# A nanobody against an AIG2-like protein, side chain by side chain

The target is a bacterial gamma-glutamylcyclotransferase AIG2-like domain-containing protein.

Target sequence: MKPLFVYGTLCPGRSNAHILEAIGGEWRPGYVTGTFYARGWGAAADFPGIVLDAHGPRVNGYLFLSDRLAAHWPMLDDFEEGYDRVPVEVTTDDGQQISAWIYQLQPRG

Starting nanobody, numbered sequentially along the chain: QVQLQESGGGLVQPGGSLRLSCAASGSDSPIPLMGWYRQPPGKQREWVATISLRGNTNYADSVKGRFAISRDNAKNTVYLQMNDLKPEDTAVYYCNAAKRMFGSWGQGTQVTVSS

Folding the sequences together gives this model.
Amino acid sequence: MKPLFVYGTLCPGRSNAHILEAIGGEWRPGYVTGTFYARGWGAAADFPGIVLDAHGPRVNGYLFLSDRLAAHWPMLDDFEEGYDRVPVEVTTDDGQQISAWIYQLQPRG
Amino acid sequence: QVQLQESGGGLVQPGGSLRLSCAASGSDSPIPLMGWYRQPPGKQREWVATISLRGNTNYADSVKGRFAISRDNAKNTVYLQMNDLKPEDTAVYYCNAAKRMFGSWGQGTQVTVSS
């Protein structure tokens, strides 16, 4: 099961952490690379987001690992309006590379 | 600021039914995710059910088949139909409304299931 990488309010201790806590799973810290925007655009205009870039700066966050994620992707996709769920390679703090999902900002329209 | 007002709680016998409602105000746009949580006596708050803006629903295992979440997007209102109620369903039920930057919680409504 491919985990979800989060870098915003879904992270542990943040305002929407309860959404993933309700699913239940395990957390691992790590990072991806990309350009982090404090404010997005379109449906994400008031919210931060990343545009992935293999040559960009590190963006820290967490992998959420859960066998129950498959049942919740439709809900999470709806919650993440203005973002696309795409594959990404996450580097964990212990140096492992893990294939995961991430929500990145949609292209500017 | 999103404000949430729960209603519909009360005292019911085992096997009975209740319908909870939660109206959201203070938002001009539909709320992406709404849900119900509950806090049983002496226990931590636990998740019950969520519904997304497009109507995707998820339920805790303990309530599947007995509870149904629904929403009326025109009224920004979420409902929880609770059937076949059991004493272990006794709790304060809280409404939650979540947006990417923050969420809001209601004050709660008491549901008591007792003979």

Every structure and binding effect here is a computed estimate, presumably a sensible one, and nothing has been measured.

## CDR3 beside the target's H18

The first round makes two replacements in the binder's CDR3 loop, A98S and F102E, and the pair comes out ahead in the prediction. A98 only grazes the target's N16, I19 and F79, whereas serine adds a hydroxyl that hydrogen bonds to the target's H18. Position 102 stays at the fringe with either side chain. Nearby, the binder's R100 trades its links to the target's E80 and Y83 side chains for hydrogen bonds to the backbone of F79 and E81.

The bond to H18 is a plausible source of the gain, though the two replacements cannot be judged separately. Both enter the running best.

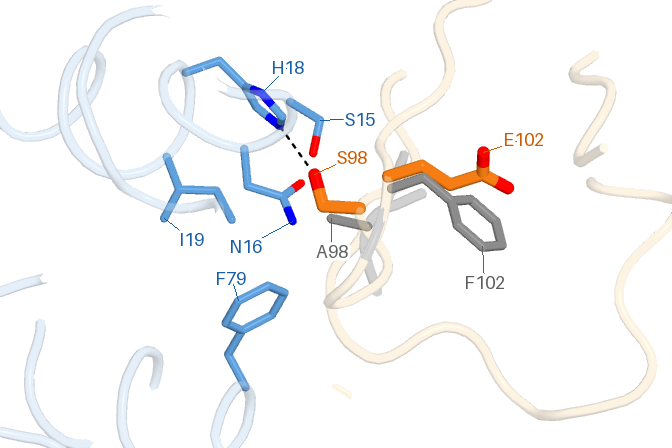
A98S and F102E near the target's S15, N16 and H18, with old side chains in gray, new ones in orange and target residues in blue. Dashes in these pictures mark polar contacts in a single prediction; the text follows the consensus of the predictions, so the two can differ.

Next comes S98N, a predicted loss. Asparagine still bonds to the target's H18 and also reaches I19, but the neighboring binder residue, K99, loses its backbone hydrogen bond to the target's N16. The larger side chain seems to nudge the loop out of place, so serine stays.

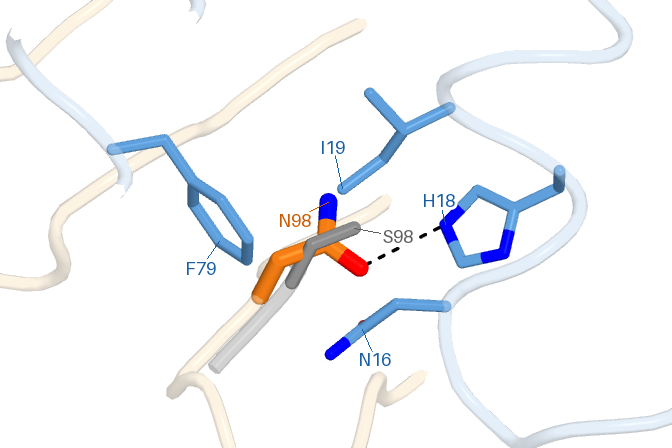
S98N among the target's N16, H18, I19 and F79.

## CDR1 and CDR2 along the target's M75, D78 and F79

Round three combines P32H in CDR1, R54L in CDR2 and E102D in CDR3, and falls far behind in the prediction. In the running best, P32 rests against the target's F79 and R54 lies along D78. The variant has no reliable placement on the target, so its contacts cannot be read. Putting leucine beside an acidic residue may hurt, but any of the three could be responsible.

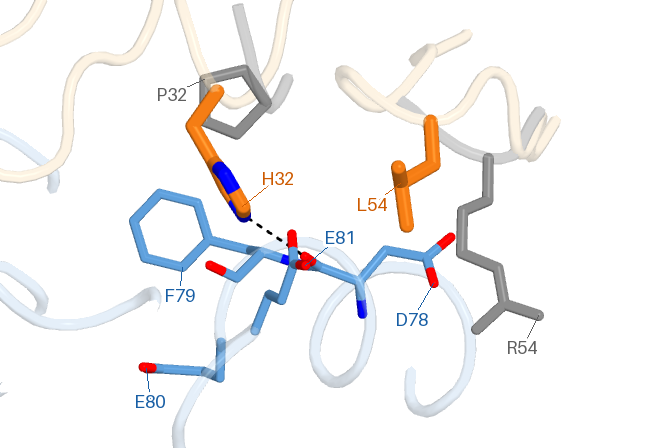
P32H and R54L with the target's D78, F79, E80 and E81.

P32V on its own leaves the modelled interaction about the same. Valine, like proline, offers a small nonpolar surface to the ring of the target's F79, which suggests that this contact does not depend on proline's rigidity. The running best keeps P32.

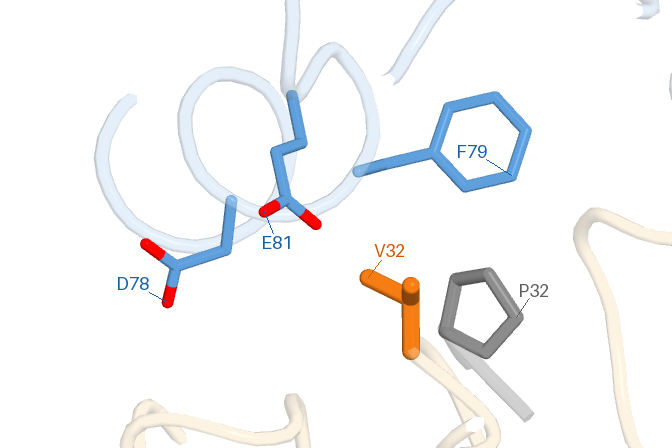
P32V beside the target's D78, F79 and E81.

With R54G, the nanobody is predicted to bind more weakly. Glycine makes a backbone hydrogen bond to the target's D78, but gives up the long, positively charged side chain that lies against that aspartate. The new bond apparently does not cover the cost, and R54 remains.

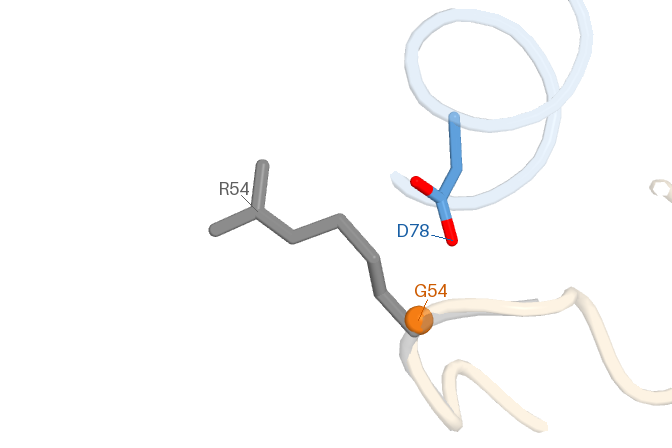
R54G next to the target's D78.

Round six brings P32L, L33Y and R54N, for a large predicted loss. The binder's L33, in CDR1, normally sits in a hydrophobic patch formed by the target's I19, M75 and F79. Tyrosine leaves I19, lies against D78 and F79, and hydrogen bonds to the backbone of M75, while neither L32 nor N54 holds a lasting contact.

The whole nanobody shifts, carrying its framework residue W47 from the target's A22 over to M75. Tyrosine may be too large for the patch, although the other replacements could contribute.

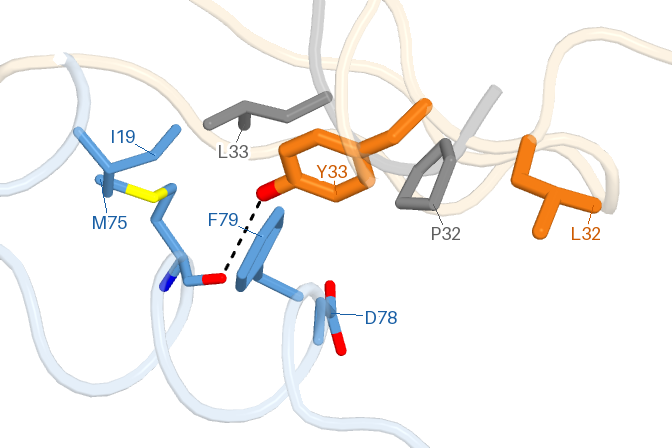
L33Y and P32L with the target's I19, M75, D78 and F79.

L33F alone is computed to be unfavorable. Phenylalanine also loses the target's I19 and picks up D78, and the nanobody slides in a similar way, with W47 moving to the target's M75 and P32 coming off F79. Since a single replacement reproduces the shift, an aromatic ring at position 33 probably does not fit the original arrangement. Leucine is retained.

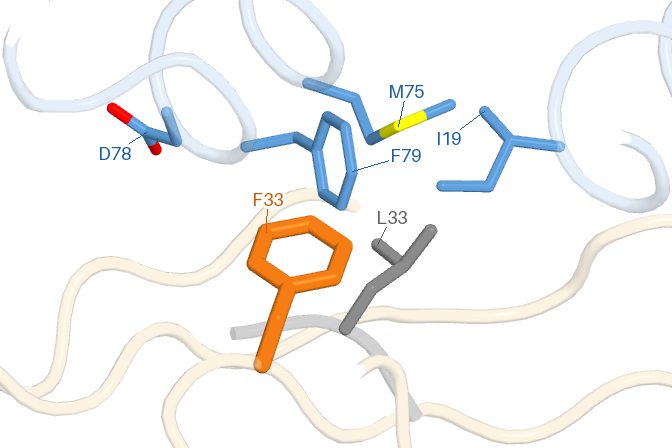
L33F amid the target's I19, M75, D78 and F79.

## The middle of CDR3 and the loops around it

Round eight pairs R54Y with R100W, and the modelled interaction gets much weaker. The binder's R100 is a hub: its backbone bonds to the target's T9 and N16, while its side chain runs past F47 and F79 to bond with the backbone of F79 and E81. Tryptophan has neither that flexible reach nor the charge. No dependable complex emerges, however, so the damage cannot be divided between the two lost arginines.

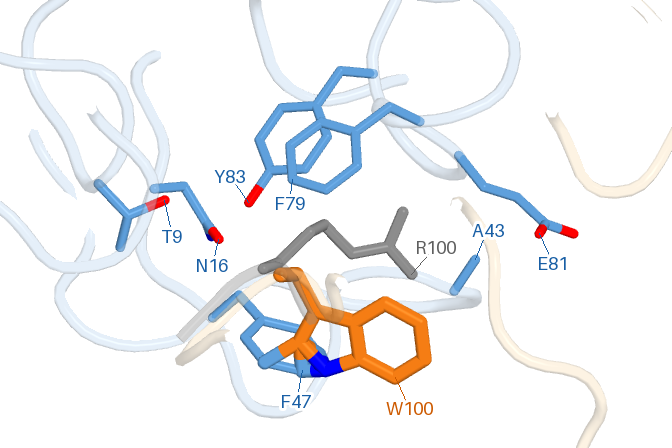
R100W with the target's T9, N16, F47, F79 and E81.

K99T, one step back along CDR3, produces a large predicted gain. Threonine makes the same backbone hydrogen bond to the target's N16 as lysine does, and further along the loop the backbone of the binder's G103 now bonds to N16 too.

The threonine side chain adds no contact of its own, so the contacts explain the size of the gain only in part. One reading is that this short, branched residue steadies a loop shape that presents its backbone to the target. T99 joins S98 and E102 in the running best.

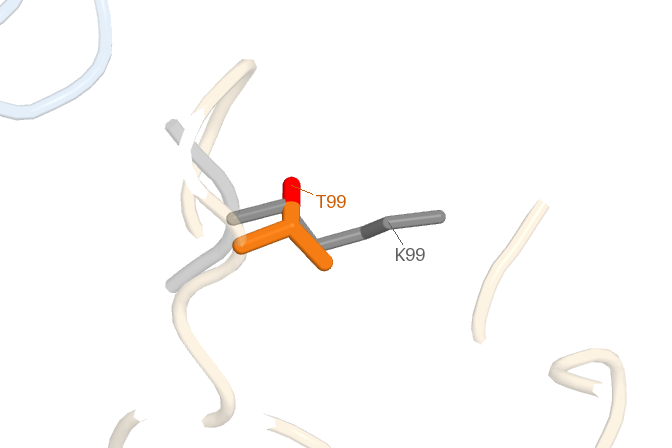
K99T, with no target residue close enough to be drawn.

In CDR1, S29Y makes essentially no difference to the prediction. Neither serine nor tyrosine engages the target consistently in this design, so the added ring has little to contribute and is not carried forward.

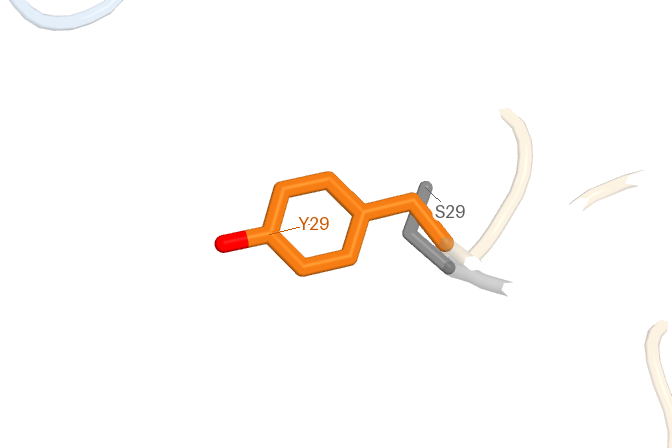
S29Y, with no target residue near enough to show.

Round eleven tries L33A, R54Y and T99D, and the result is computed to be strongly unfavorable. The variant cannot be placed with confidence, which leaves only the old contacts to reason from. Alanine is probably too short to span the target's I19, M75 and F79, and tyrosine cannot form the salt bridge that R54 now makes with the target's D78. Aspartate might also disturb CDR3 near the target's N16.

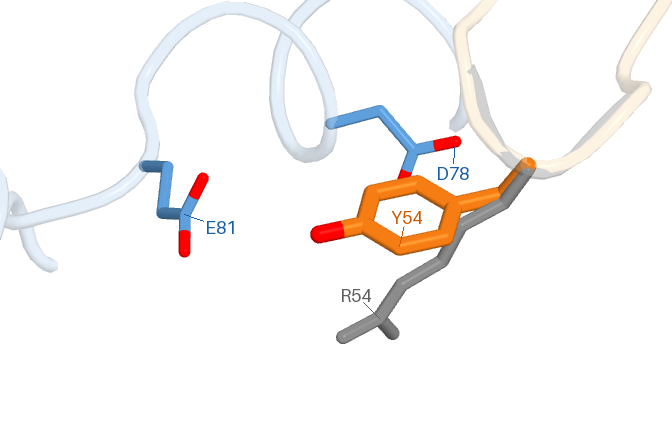
R54Y near the target's D78 and E81, with the variant laid onto the earlier design's pose.

N56G, T99I and R100Y together come out far behind in the prediction. In the running best, N56 of CDR2 touches the target's P74 and hydrogen bonds to D78, while R100 bonds to the target's backbone at A43, F79 and E81. Glycine removes the former side chain, and tyrosine is a poor imitation of the latter. With no trustworthy structure for the variant, these explanations are tentative and the effect of I99 is unknown.

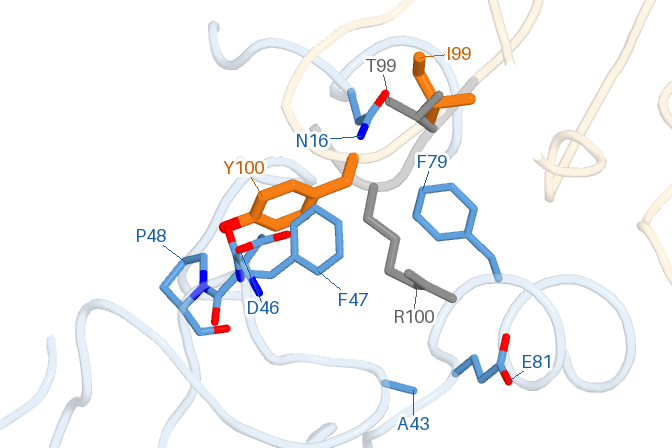
R100Y and T99I laid onto the earlier design's pose, near the target's N16, A43, F47, F79 and E81.

Round thirteen makes the single replacement L33I, and the modelled interaction gets weaker. Isoleucine meets the same target residues as leucine, I19, M75 and F79, and the binder's S98 even gains a contact with I19. The contacts do not explain the loss. Perhaps branching closer to the backbone fits this spot less comfortably; in any case, L33 stays.

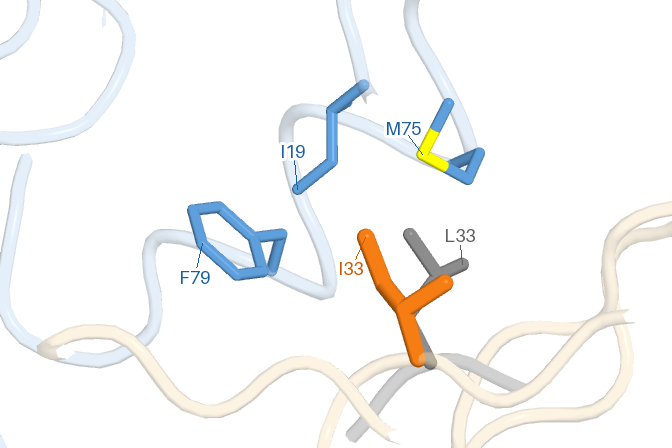
L33I against the target's I19, M75 and F79.

With N56F and R100F, the design is predicted to bind far more weakly. F56 lies against the target's P74 and D78 but cannot hydrogen bond to the aspartate. F100 keeps the backbone bonds to the target's T9 and N16 and touches F47 and F79, yet loses arginine's bonds to A43, F79 and E81. The binder's G103 also lets go of N16. At both replaced sites, nonpolar contact appears to be a poor exchange for polar bonds, though the share of each is unclear.

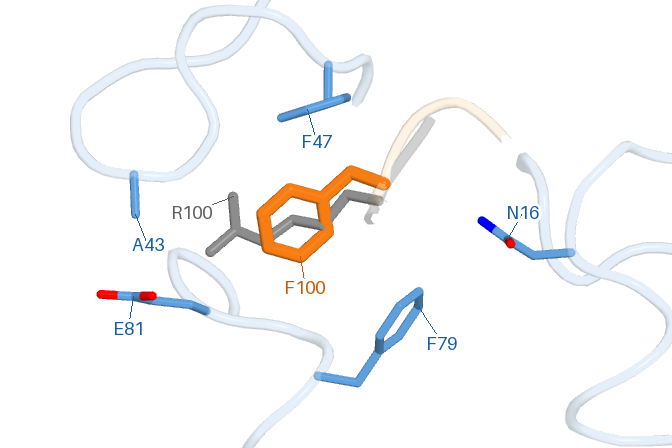
R100F among the target's N16, A43, F47, F79 and E81.

Round fifteen changes CDR3 with N96S, T99Y and E102L, a large predicted loss. The binder's N96 hydrogen bonds to the target's H18, and serine may be too short to do so. Tyrosine removes the threonine favored in round nine, and leucine puts a greasy group at the interface's edge. The variant's position on the target is too uncertain to tell which matters, and the running best is unchanged.

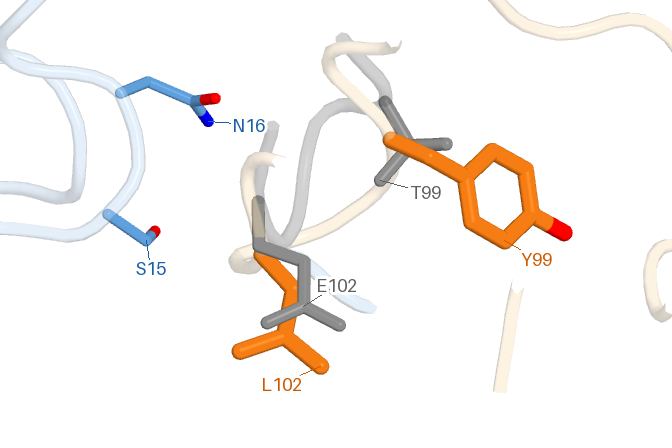
T99Y and E102L near the target's S15 and N16.

## Around the target's F47, E80 and E81

Round sixteen combines S29Y, P32K and R100K, and the nanobody is predicted to bind more tightly. Y29 now lies against the target's D46 and F47. K32 preserves proline's contact with the target's F79 and adds a salt bridge to E81. K100 gives up arginine's bonds to the target's backbone at A43, F79 and E81, but keeps those to T9 and N16, runs alongside F47, F79 and Y83, and forms a salt bridge with E80.

Lysine suits this surface because its hydrocarbon stem can lie on aromatic rings while its charged tip reaches a glutamate. S29Y alone makes no difference in round ten, so its new contacts seem to depend on its companions. All three enter the running best, with the credit belonging to the set.

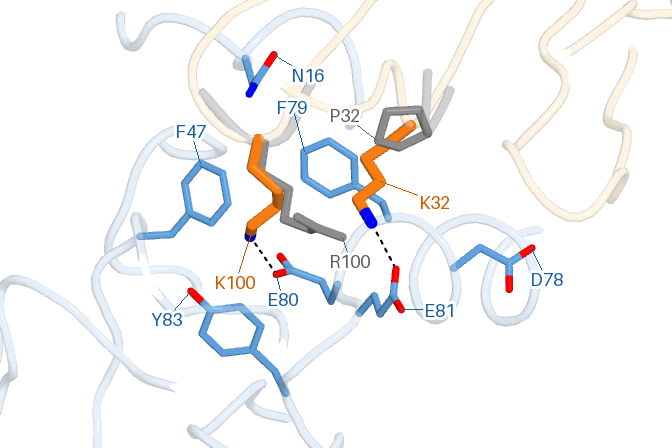
R100K and P32K with the target's F47, F79, E80, E81 and Y83.

K32V, K100W and M101N follow, and the modelled interaction gets far weaker. V32 still touches the target's F79, and W100 still touches F47, but the salt bridges to E81 and E80 are gone, as are position 100's contacts with F79 and Y83. N101 retains methionine's backbone bond to the target's S15 and its contact with F47. That points toward the lost lysines, without proving it, and none of these replacements is kept.

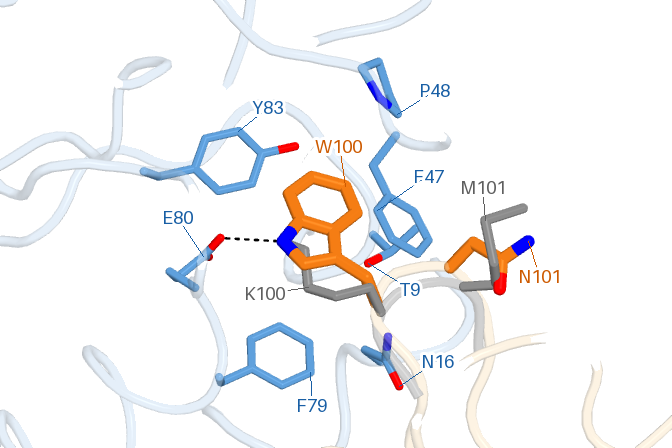
K100W and M101N near the target's N16, F47, F79, E80 and Y83.

## Across the target's helices at H18 and M75

Round eighteen introduces L33I, S52V and S98L, and lands far behind in the prediction. Both serines are hydrogen bond partners in the running best: S52 in CDR2 with the target's D78, and S98 with its H18. Valine and leucine add bulk and cannot make those side-chain bonds, while L33I is already a predicted loss on its own. No convincing binding arrangement is found, so the individual effects remain uncertain.

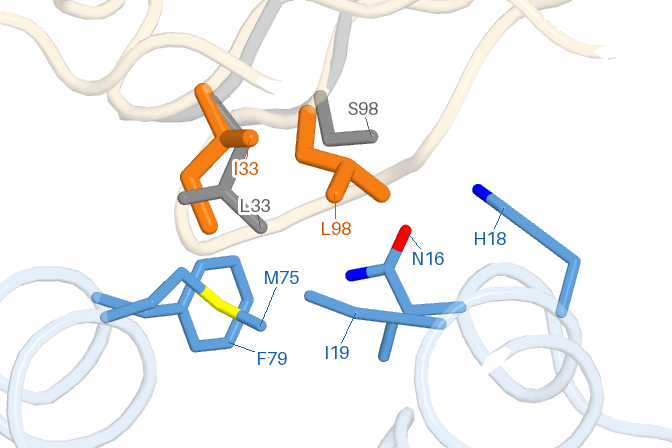
L33I and S98L with the target's N16, H18, I19, M75 and F79.

## The interface as a whole

The best design overall is the one from round sixteen. It carries S29Y, P32K, A98S, K99T, R100K and F102E, has a confidently modelled interface, and comes out far ahead of the starting nanobody in the prediction.

Final sequence: QVQLQESGGGLVQPGGSLRLSCAASGSDYPIKLMGWYRQPPGKQREWVATISLRGNTNYADSVKGRFAISRDNAKNTVYLQMNDLKPEDTAVYYCNASTKMEGSWGQGTQVTVSS

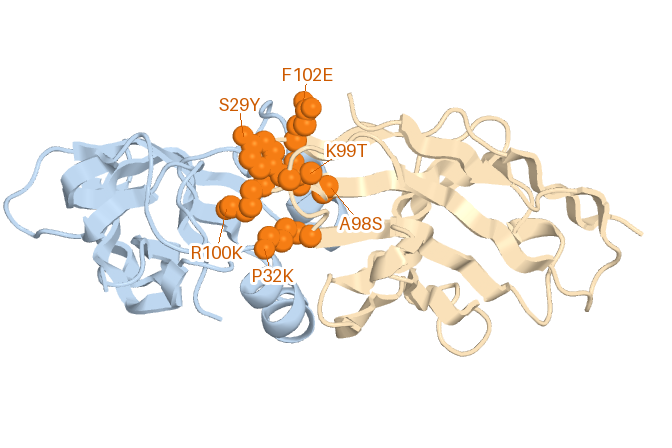
The whole final complex, with the target in pale blue, the binder in pale orange and side chains that differ from the start as orange spheres.

Along the target's helices, the predictions favor a close fit over extra bulk. Leucine at binder position 33 suits the patch of I19, M75 and F79, where phenylalanine shifts the pose and even isoleucine falls behind. The target's D78 is best served by polar and positive neighbors, here the binder's S52, N56 and R54. Its H18 takes hydrogen bonds from the binder's N96 and a small serine at 98, with framework residues Y37 and W105 alongside.

At the target's T9, S15 and N16, the modelled grip comes from the CDR3 backbone, and threonine at binder position 99 is strongly favored over lysine, probably for its effect on loop shape. Where the target's aromatic rings meet E80 and E81, the favored combination is lysine at binder positions 32 and 100, with tyrosine at 29 against the target's D46 and F47.

The predictions argue against aromatic rings at binder positions 33 and 100, against removing R54, and against trading hydrogen-bonding side chains for nonpolar ones. The evidence at 33 and 54 includes single replacements, while the other warnings rest on combinations and deserve more caution.